Interviewer: The target is a gamma-glutamylcyclotransferase AIG2-like domain-containing protein from Granulicella, possibly one domain of it: MKEGLFVYGTLHPDHAPEEIKSVVRSMVPVGKGTVVGNVHDLGEYPALVLTGKRNQRVHGSVFSLPDDPNALKALDQYEEFQPDDPEKSLFVRSKRTVTLADGTRKRCWVYIYNQELPQAS

The starting antibody Fv is: VH: QVELVQSGAEVKKPGESLKISCKGSGYSFTGYVLGWVRQAPGKGLEWMGIIFPDESVTRYSPSFQGQVTISADKSISTAYLQWSSLKASDTAMYYCARTVTLVSIGDFAYWGQGTLVTVSS VL: DIALTQPASVSGSPGQSITISCTGTSSDVEGINPISWYQQHPGKAPKLMIYEDNARPSGVSNRFSGSKSGNTASLTISGLQAEDEADYYCSSADDDELDVVFGGGTKLTVL

Folding the sequences together gives this model.
């Protein structure tokens, strides 16, 4: 088992779209946890953003990634993460501190929304 | 091009108030964390705190909590660092700095030119 | 609650490799939190050289590399050049507590 992925939206194996389902089904469950931030419902997908409020936490699940570099590449393409140009990415893959249900902490990959949020209309 | 332009050098006496500024341009001001960093003459860098400008949420280093005020006016893309009563020990260079991406809090990629504050009788 | 310890100074000759250490006082905190490295020439603002333990910002030479093992982070400068003479600071960010701390700094002298 290499690294953890924190899932809070469509990448969860129970909800994964068909185009990436085989990749996400190969992930091994680790446990439930939280990260600091907030989730905005953008309609097509949830968007995790960083806030300055430590008490705002996003609930999700941690999975261990398969030992296959093509798995991360596929997830990056699905999330529109451009490793060579992160500022143009829809989501950025970044390591964040996840607090697991037992209180332990783990650094996990998280896909974080990297565009301006739409103004409330 | 991302640019942070700070207000000019200040020469003050103990007990006087001061508000220095940091104007951001070339990026979405409300989308990034902005930090203040102090450097006393001949000394190292000290993190003073950060602000999330959209909601004006601040986090202070314990060493500076209650000693200074960090604020922002997002309508003019400007952050501030403010003292109500300066001390000689406040003599230092003060930098503002912006993080790498929307998802960062402490990796400061863009720095202002610094504001030298001299407090002497 | 984080404190980062750096040597006060290091030195090397042109063309050599040198390493600057940055050690945390709590292994749980330092083992988790990402480390950044800054270079500062006299009279100038700091420049980000490394973030997330080992990532280089655009425009930073690949002569600079970062690593971390346990509670100790390291900045390695290969092919040392005269312009590398500067002060170097490590920094730790806790994205759970929203706290940042700097190390005390290391003066690099190129002999």
């Amino acid at each position: 088992m290499k690294e953890g992925l924190f899932v809070y939206g469509t990448l969860h194996p129970d909800h994964a779209p068909e185009e990436i389902k085989s990749v996400v089904r190969s992930m091994v469950p680790v446990g439930k946890g939280t990260v600091v931030g907030n989730v905005h419902d953008l309609g097509e997908y949830p968007a995790l953003v960083l806030t300055g409020k430590r008490n705002q936490r996003v609930h999700g699940s941690v999975f261990s990634l398969p030992d296959d570099p093509n798995a991360l590449k596929a997830l990056d393409q699905y999330e529109e993460f451009q490793p060579d140009d992160p500022e143009k990415s829809l989501f950025v893959r970044s390591k964040r501190t996840v607090t697991l249900a037992d209180g332990t902490r783990k650094r996990c990959w998280v896909y974080i929304y990297n565009q301006e949020l739409p103004q409330a209309s | 091009q991302v640019e942070l332009v700070q207000s000019g050098a200040e020469v003050k006496k103990p007990g006087e108030s001061l508000k220095i500024s940091c104007k951001g341009s070339g990026y979405s001001f409300t989308g990034y964390v902005l930090g203040w960093v102090r450097q006393a003459p001949g000394k190292g860098l000290e993190w003073m705190g950060i602000i999330f400008p959209d909601e004006s949420v601040t986090r202070y280093s314990p060493s500076f909590q209650g000693q200074v005020t960090i604020s922002a006016d997002k309508s003019i893309s400007t952050a501030y660092l403010q003292w109500s009563s300066l001390k000689a020990s406040d003599t230092a260079m003060y930098y503002c700095a912006r993080t790498v991406t929307l998802v960062s809090i402490g990796d400061f990629a863009y720095w202002g030119q610094g504001t030298l504050v001299t407090v002497s009788s | 609650d984080i404190a980062l310890t750096q040597p006060a100074s290091v030195s090397g000759s042109p063309g050599q490799s040198i390493t600057i250490s940055c050690t945390g006082t709590s292994s749980d905190v330092e083992g988790i939190n990402p480390i950044s490295w800054y270079q500062q020439h006299p009279g100038k603002a700091p420049k980000l050289m490394i973030y997330e333990d080992n990532a280089r910002p655009s425009g930073v030479s690949n002569r600079f590399s970062g690593s971390k093992s346990g509670n100790t982070a390291s900045l390695t400068i290969s092919g040392l050049q005269a312009e590398d003479e500067a002060d170097y600071y490590c920094s730790s960010a806790d994205d759970d507590e929203l706290d940042v701390v700097f190390g005390g700094g290391t003066k690099l002298t190129v002999l």

How does it sit?

Designer: Every structure and outcome here is computed, not measured. H: and L: mark the heavy and light chains, each numbered sequentially; unprefixed residues are the target's. H:F52 and H:V57 rest against the L50–K53 loop, while CDR-H3 reaches L50, R96, I112, N114 and Q115. Acidic light-chain residues pair with R54, R57, R96, R105 and R107.

Interviewer: Would V to E at position H:103, D to N at L:95 and L to W at L:98 be a step backward?

Designer: Yes, predicted binding worsens. Neutral L:N95 gives up salt bridges to R96 and R107 and hydrogen bonds to T97, and L:W98 loses R54. That may outweigh H:E103's new hydrogen bond to S94, though no substitution is isolated.

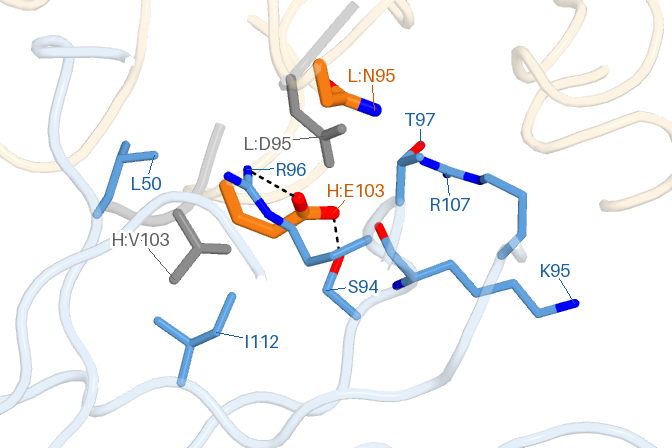
V to E at H:103 and D to N at L:95 near S94, R96, T97 and R107, with old side chains gray, new ones orange and target residues blue. Dashes in these pictures mark polar contacts in a single prediction; only those that persist from model to model count as bonds in the text.

Interviewer: Are R to H at position H:59 and E to D at L:52 expected to increase affinity?

Designer: No change is expected. Histidine removes a like-charge encounter with R54 and hydrogen-bonds to G52's backbone, but the shorter L:D52 loses the R107 salt bridge. These may cancel.

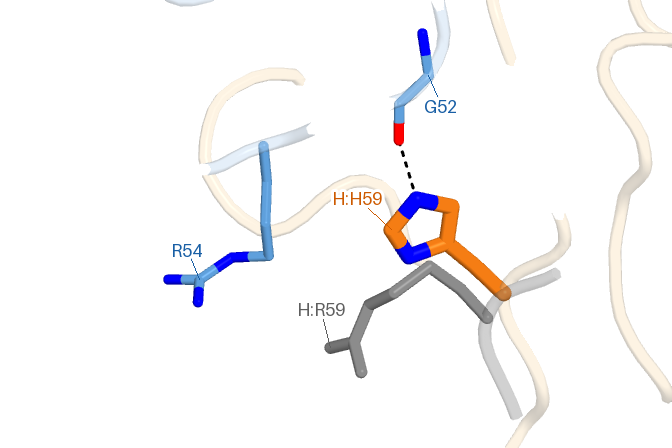
R to H at H:59, beside G52 and R54.

Interviewer: Rate E to D at position L:97 as positive, negative or null for affinity.

Designer: Null, by prediction. The shorter acid still pairs with R54, so either length seems to serve.

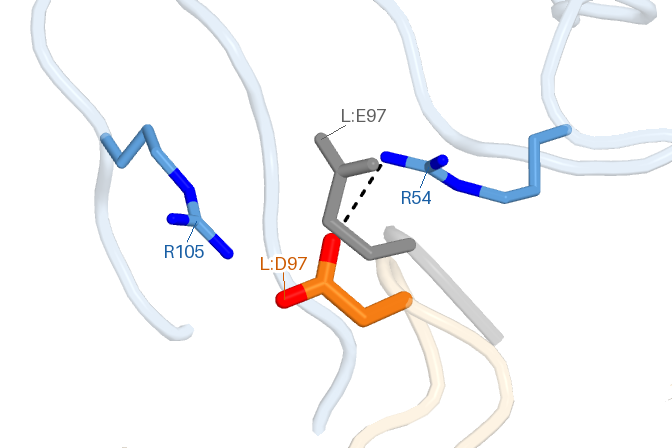
E to D at L:97, with R54 and R105.

Interviewer: Would P to V at position L:34, E to D at L:52 and L to H at L:98 set the binder back?

Designer: No, the prediction is more like standing still. The first two loosen contact with R107, while histidine covers G52 and R54 as leucine does. New CDR-H3 contacts may compensate.

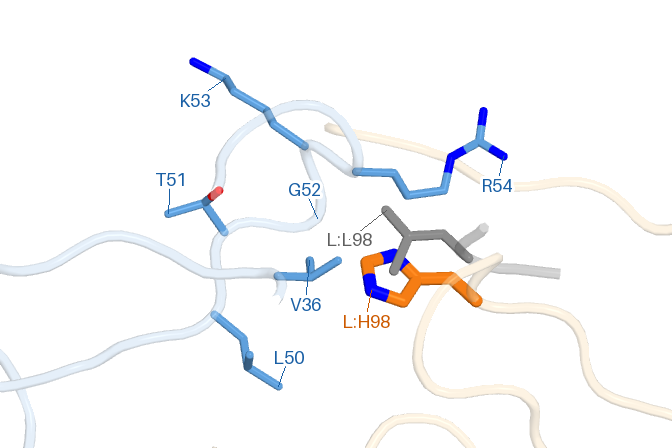
L to H at L:98, near G52 and R54.

Interviewer: Should V to I at position H:33 and I to G at L:32 raise affinity?

Designer: No change is expected. H:I33 only grazes L50. Glycine sheds the packing against R105 and R107 but keeps the backbone hydrogen bond to R107, which needs no side chain.

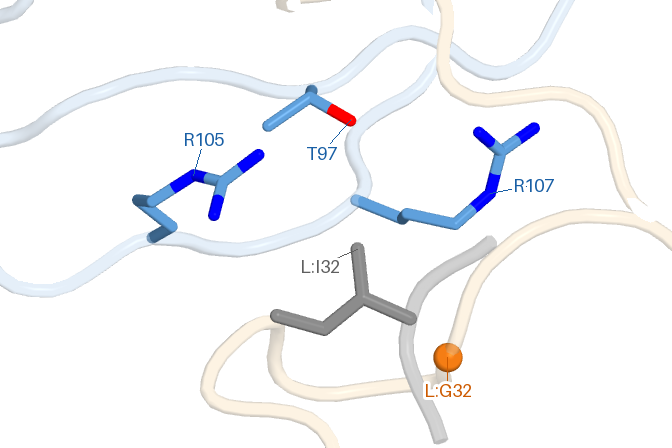
I to G at L:32, with T97, R105 and R107.

Interviewer: How does I to L at position H:105 rate?

Designer: Null for predicted affinity. Both of these similarly sized hydrophobic residues lie against L50.

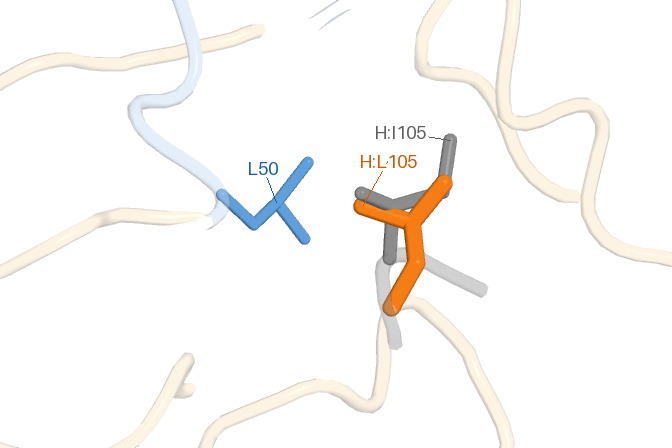
I to L at H:105, beside L50.

Interviewer: Would E to G at position H:55, V to F at H:57 and R to K at H:59 be a step backward?

Designer: No, modelled binding holds level, so the start remains the best design so far. Glycine forfeits the K53 salt bridge, perhaps offset by phenylalanine reaching T51 and lysine staying clear of positive R54.

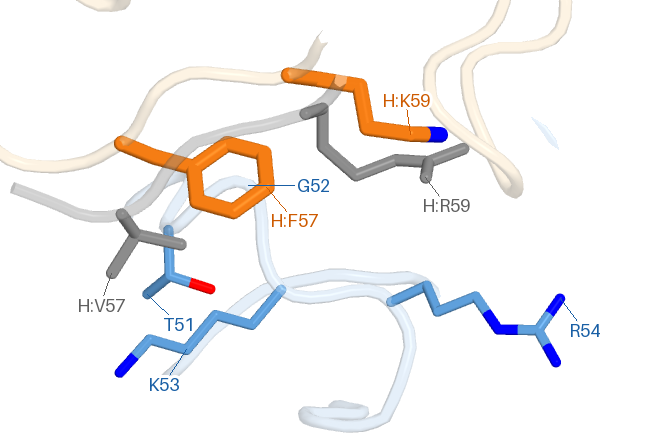
V to F at H:57 and R to K at H:59, along T51–R54.

Interviewer: Are V to I at position H:57, A to R at H:109 and D to E at L:96 expected to increase affinity?

Designer: Yes, an increase is expected, and this candidate becomes the best design so far. The contacts don't clearly explain why. H:I57 still meets G52 and K53, H:R109 has no stable partner, and L:E96 keeps R57 and T97 but loses the R105 salt bridge.

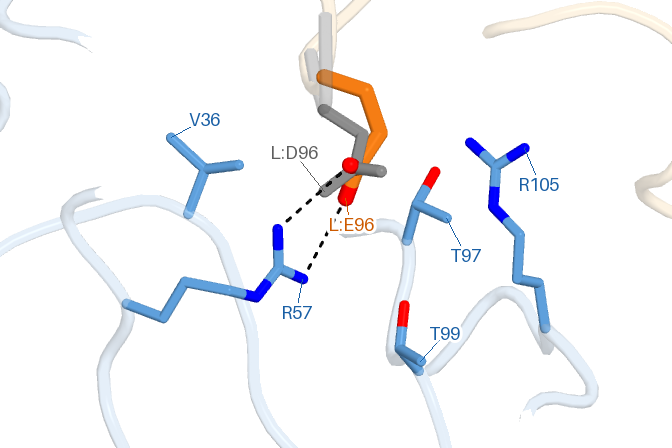
D to E at L:96, with R57, T97 and R105.

Interviewer: On that background, rate D to E at position H:54, D to S at L:28 and L to N at L:98.

Designer: Most likely null, as computed. Neither acid at H:54 engages the target. L:S28 replaces a salt bridge to R105 with a hydrogen bond, and polar L:N98 merely brushes the loop around G52.

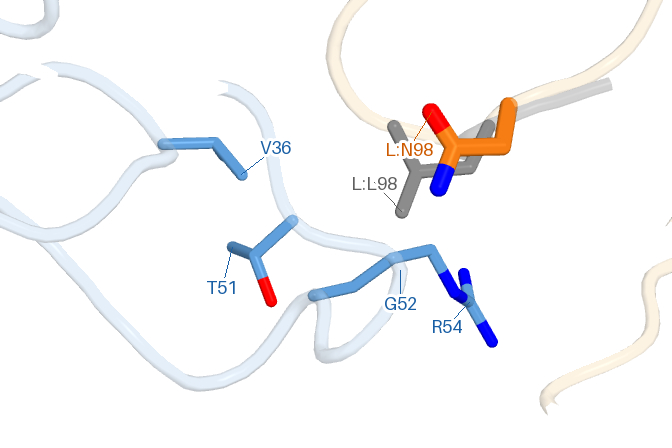
L to N at L:98, near T51, G52 and R54.

Interviewer: Would F to D at position H:52 be a step backward?

Designer: Yes, predicted binding worsens sharply. The ring lies across L50, T51 and G52, whereas aspartate holds none of them. Nearby H:E55 and H:I57 also lose contacts with that loop. A small, charged side chain apparently cannot replace this broad nonpolar surface.

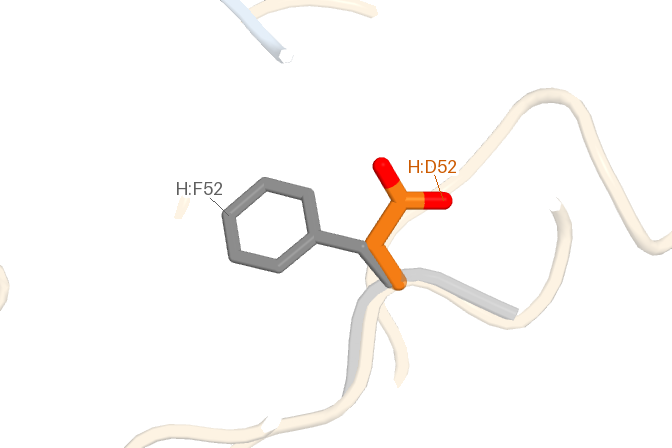
F to D at H:52, with the old binder laid onto the new pose.

Interviewer: Should I to V at position H:57, L to P at H:102 and V to I at L:29 increase affinity?

Designer: No change is expected. H:V57 keeps G52 and K53, while L:I29 leaves R105 and R107. Proline trades N114 and Q115 for hydrophobic I112, and new hydrogen bonds from H:Y32 to N114 and H:T101 to S94 may balance the losses.

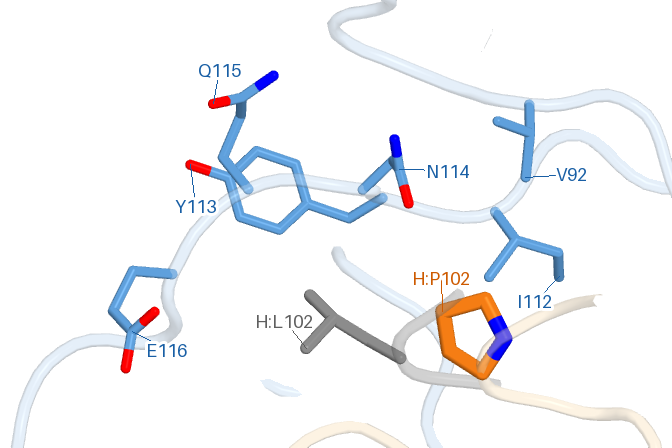
L to P at H:102, with I112, N114 and Q115.

Interviewer: Rate L to G at position H:102, A to V at L:55 and S to R at L:58.

Designer: Negative, by prediction. Glycine keeps the backbone hydrogen bond to N114 but has no side chain to lay against N114 and Q115. L:V55 loses a faint touch on P83, and L:R58 a backbone hydrogen bond with D84. Any of these could contribute.

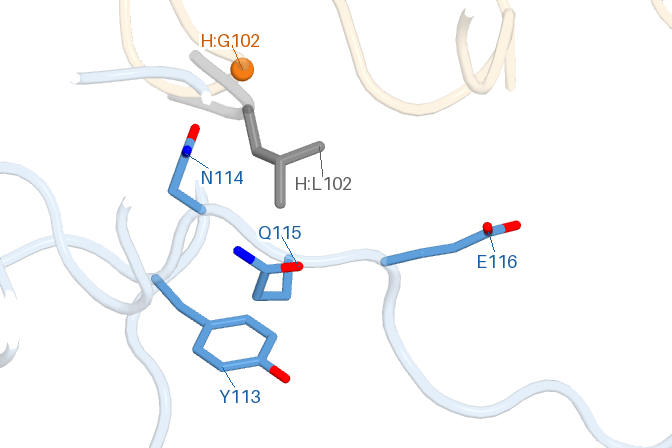
L to G at H:102, alongside Y113–E116.

Interviewer: Would S to G at position H:28, E to R at H:55 and S to D at L:58 set the binder back?

Designer: Yes, modelled binding worsens, and the pose shifts. Reversing the charge at H:55 removes the K53 salt bridge, H:G28 leaves E116, and L:D58 loses D84, possibly through repulsion between acids. Their effects can't be separated.

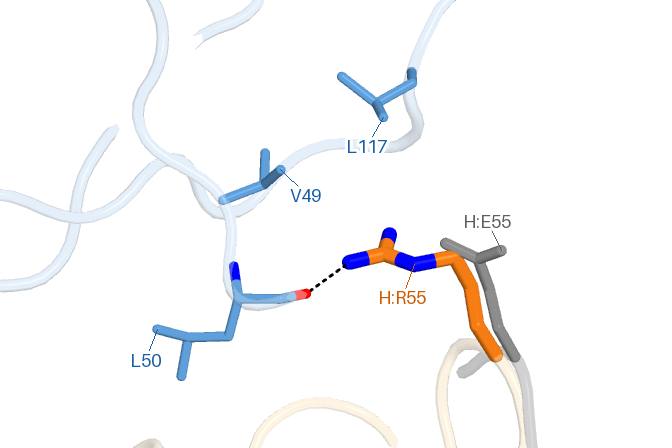
E to R at H:55 near V49, L50 and L117, with the old binder laid onto the new pose.

Interviewer: Is I to L at position H:57 expected to increase affinity?

Designer: Yes, an increase is expected, making this the best design so far. Leucine touches the same G52 and K53 but branches farther from the backbone, which may let the binder settle differently. Elsewhere, H:G31 and H:L102 gain E116 and H:T101 gains P86, although H:E55 loses its salt bridge.

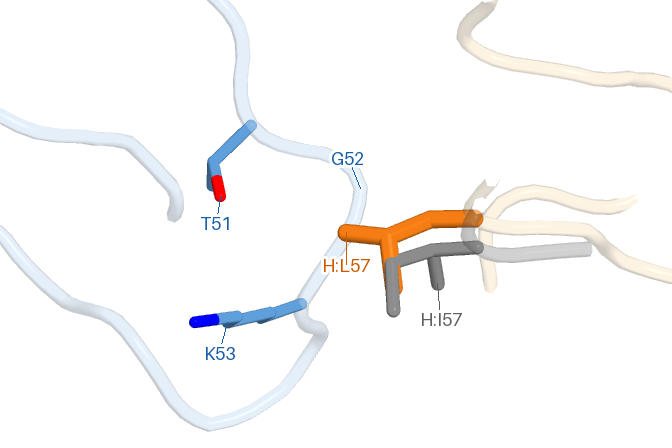
I to L at H:57, beside T51, G52 and K53.

Interviewer: From there, rate V to L at position H:100 with N to S at L:33.

Designer: Positive, by prediction, and both carry forward. Valine scarcely reaches P86 and E87, while the longer leucine nestles against them. Serine keeps the hydrogen bond to R107 with less packing. Leucine's reach is a plausible cause, but the two substitutions come together.

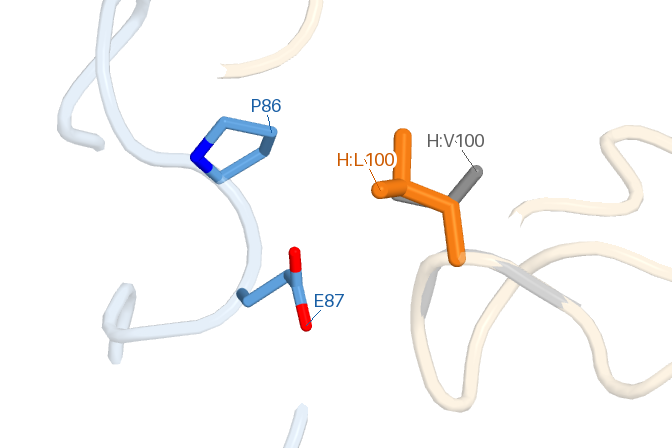
V to L at H:100, with P86 and E87.

Interviewer: Would T to Y at position H:101 and L to D at H:102 be a step backward?

Designer: Yes, a large one in predicted binding. Tyrosine keeps V92 but loses P86. Aspartate retains the backbone hydrogen bond to N114 but none of the packing along N114–E116, and CDR-H1 loses its hydrogen bonds to E116. Tyrosine's bulk, a negative charge near E116, or both may be responsible.

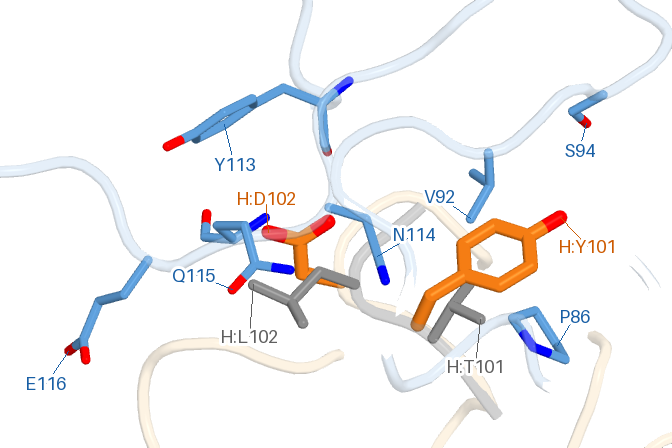
T to Y at H:101 and L to D at H:102, with P86, V92 and N114–E116.

Interviewer: Which candidate is best overall?

Designer: The one carrying H:L57, H:L100, H:R109, L:S33 and L:E96. Its predicted binding is far better than the start's, and its interface is confidently modelled: VH: QVELVQSGAEVKKPGESLKISCKGSGYSFTGYVLGWVRQAPGKGLEWMGIIFPDESLTRYSPSFQGQVTISADKSISTAYLQWSSLKASDTAMYYCARTLTLVSIGDFRYWGQGTLVTVSS VL: DIALTQPASVSGSPGQSITISCTGTSSDVEGISPISWYQQHPGKAPKLMIYEDNARPSGVSNRFSGSKSGNTASLTISGLQAEDEADYYCSSADDEELDVVFGGGTKLTVL

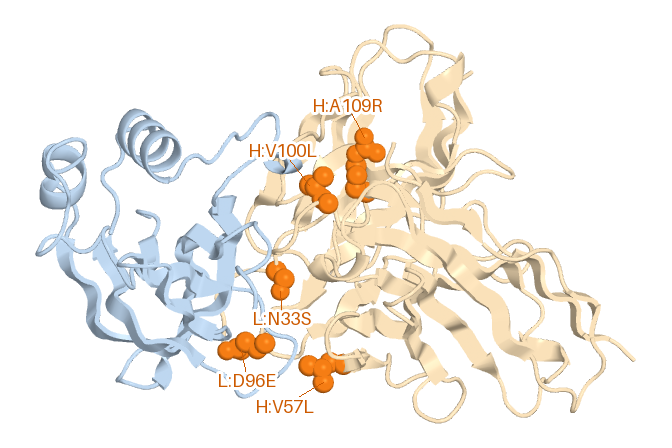
The final complex, with the target pale blue, the binder pale orange and side chains that differ from the start as orange spheres.

Interviewer: What does this target want from a binder?

Designer: The predictions favor nonpolar packing from the heavy chain. The clearest cases are aromatic H:F52 and leucine at H:57, against the L50–K53 loop. With less certainty, they favor leucine at H:100 against P86 and E87, compact H:T101 by P86 and V92, and a nonpolar residue at H:102, where leucine lines N114–E116. Either isoleucine or leucine suits H:105 against L50.

From the light chain, they favor acids facing the target's arginine-rich surface: L:D95 by R96 and T97, L:E96 by R57 and R105, and either acid at L:97 by R54.

They argue most directly against aspartate at H:52. Combined substitutions also suggest avoiding glycine or aspartate at H:102, tyrosine at H:101, arginine at H:55 and loss of the charge at L:95.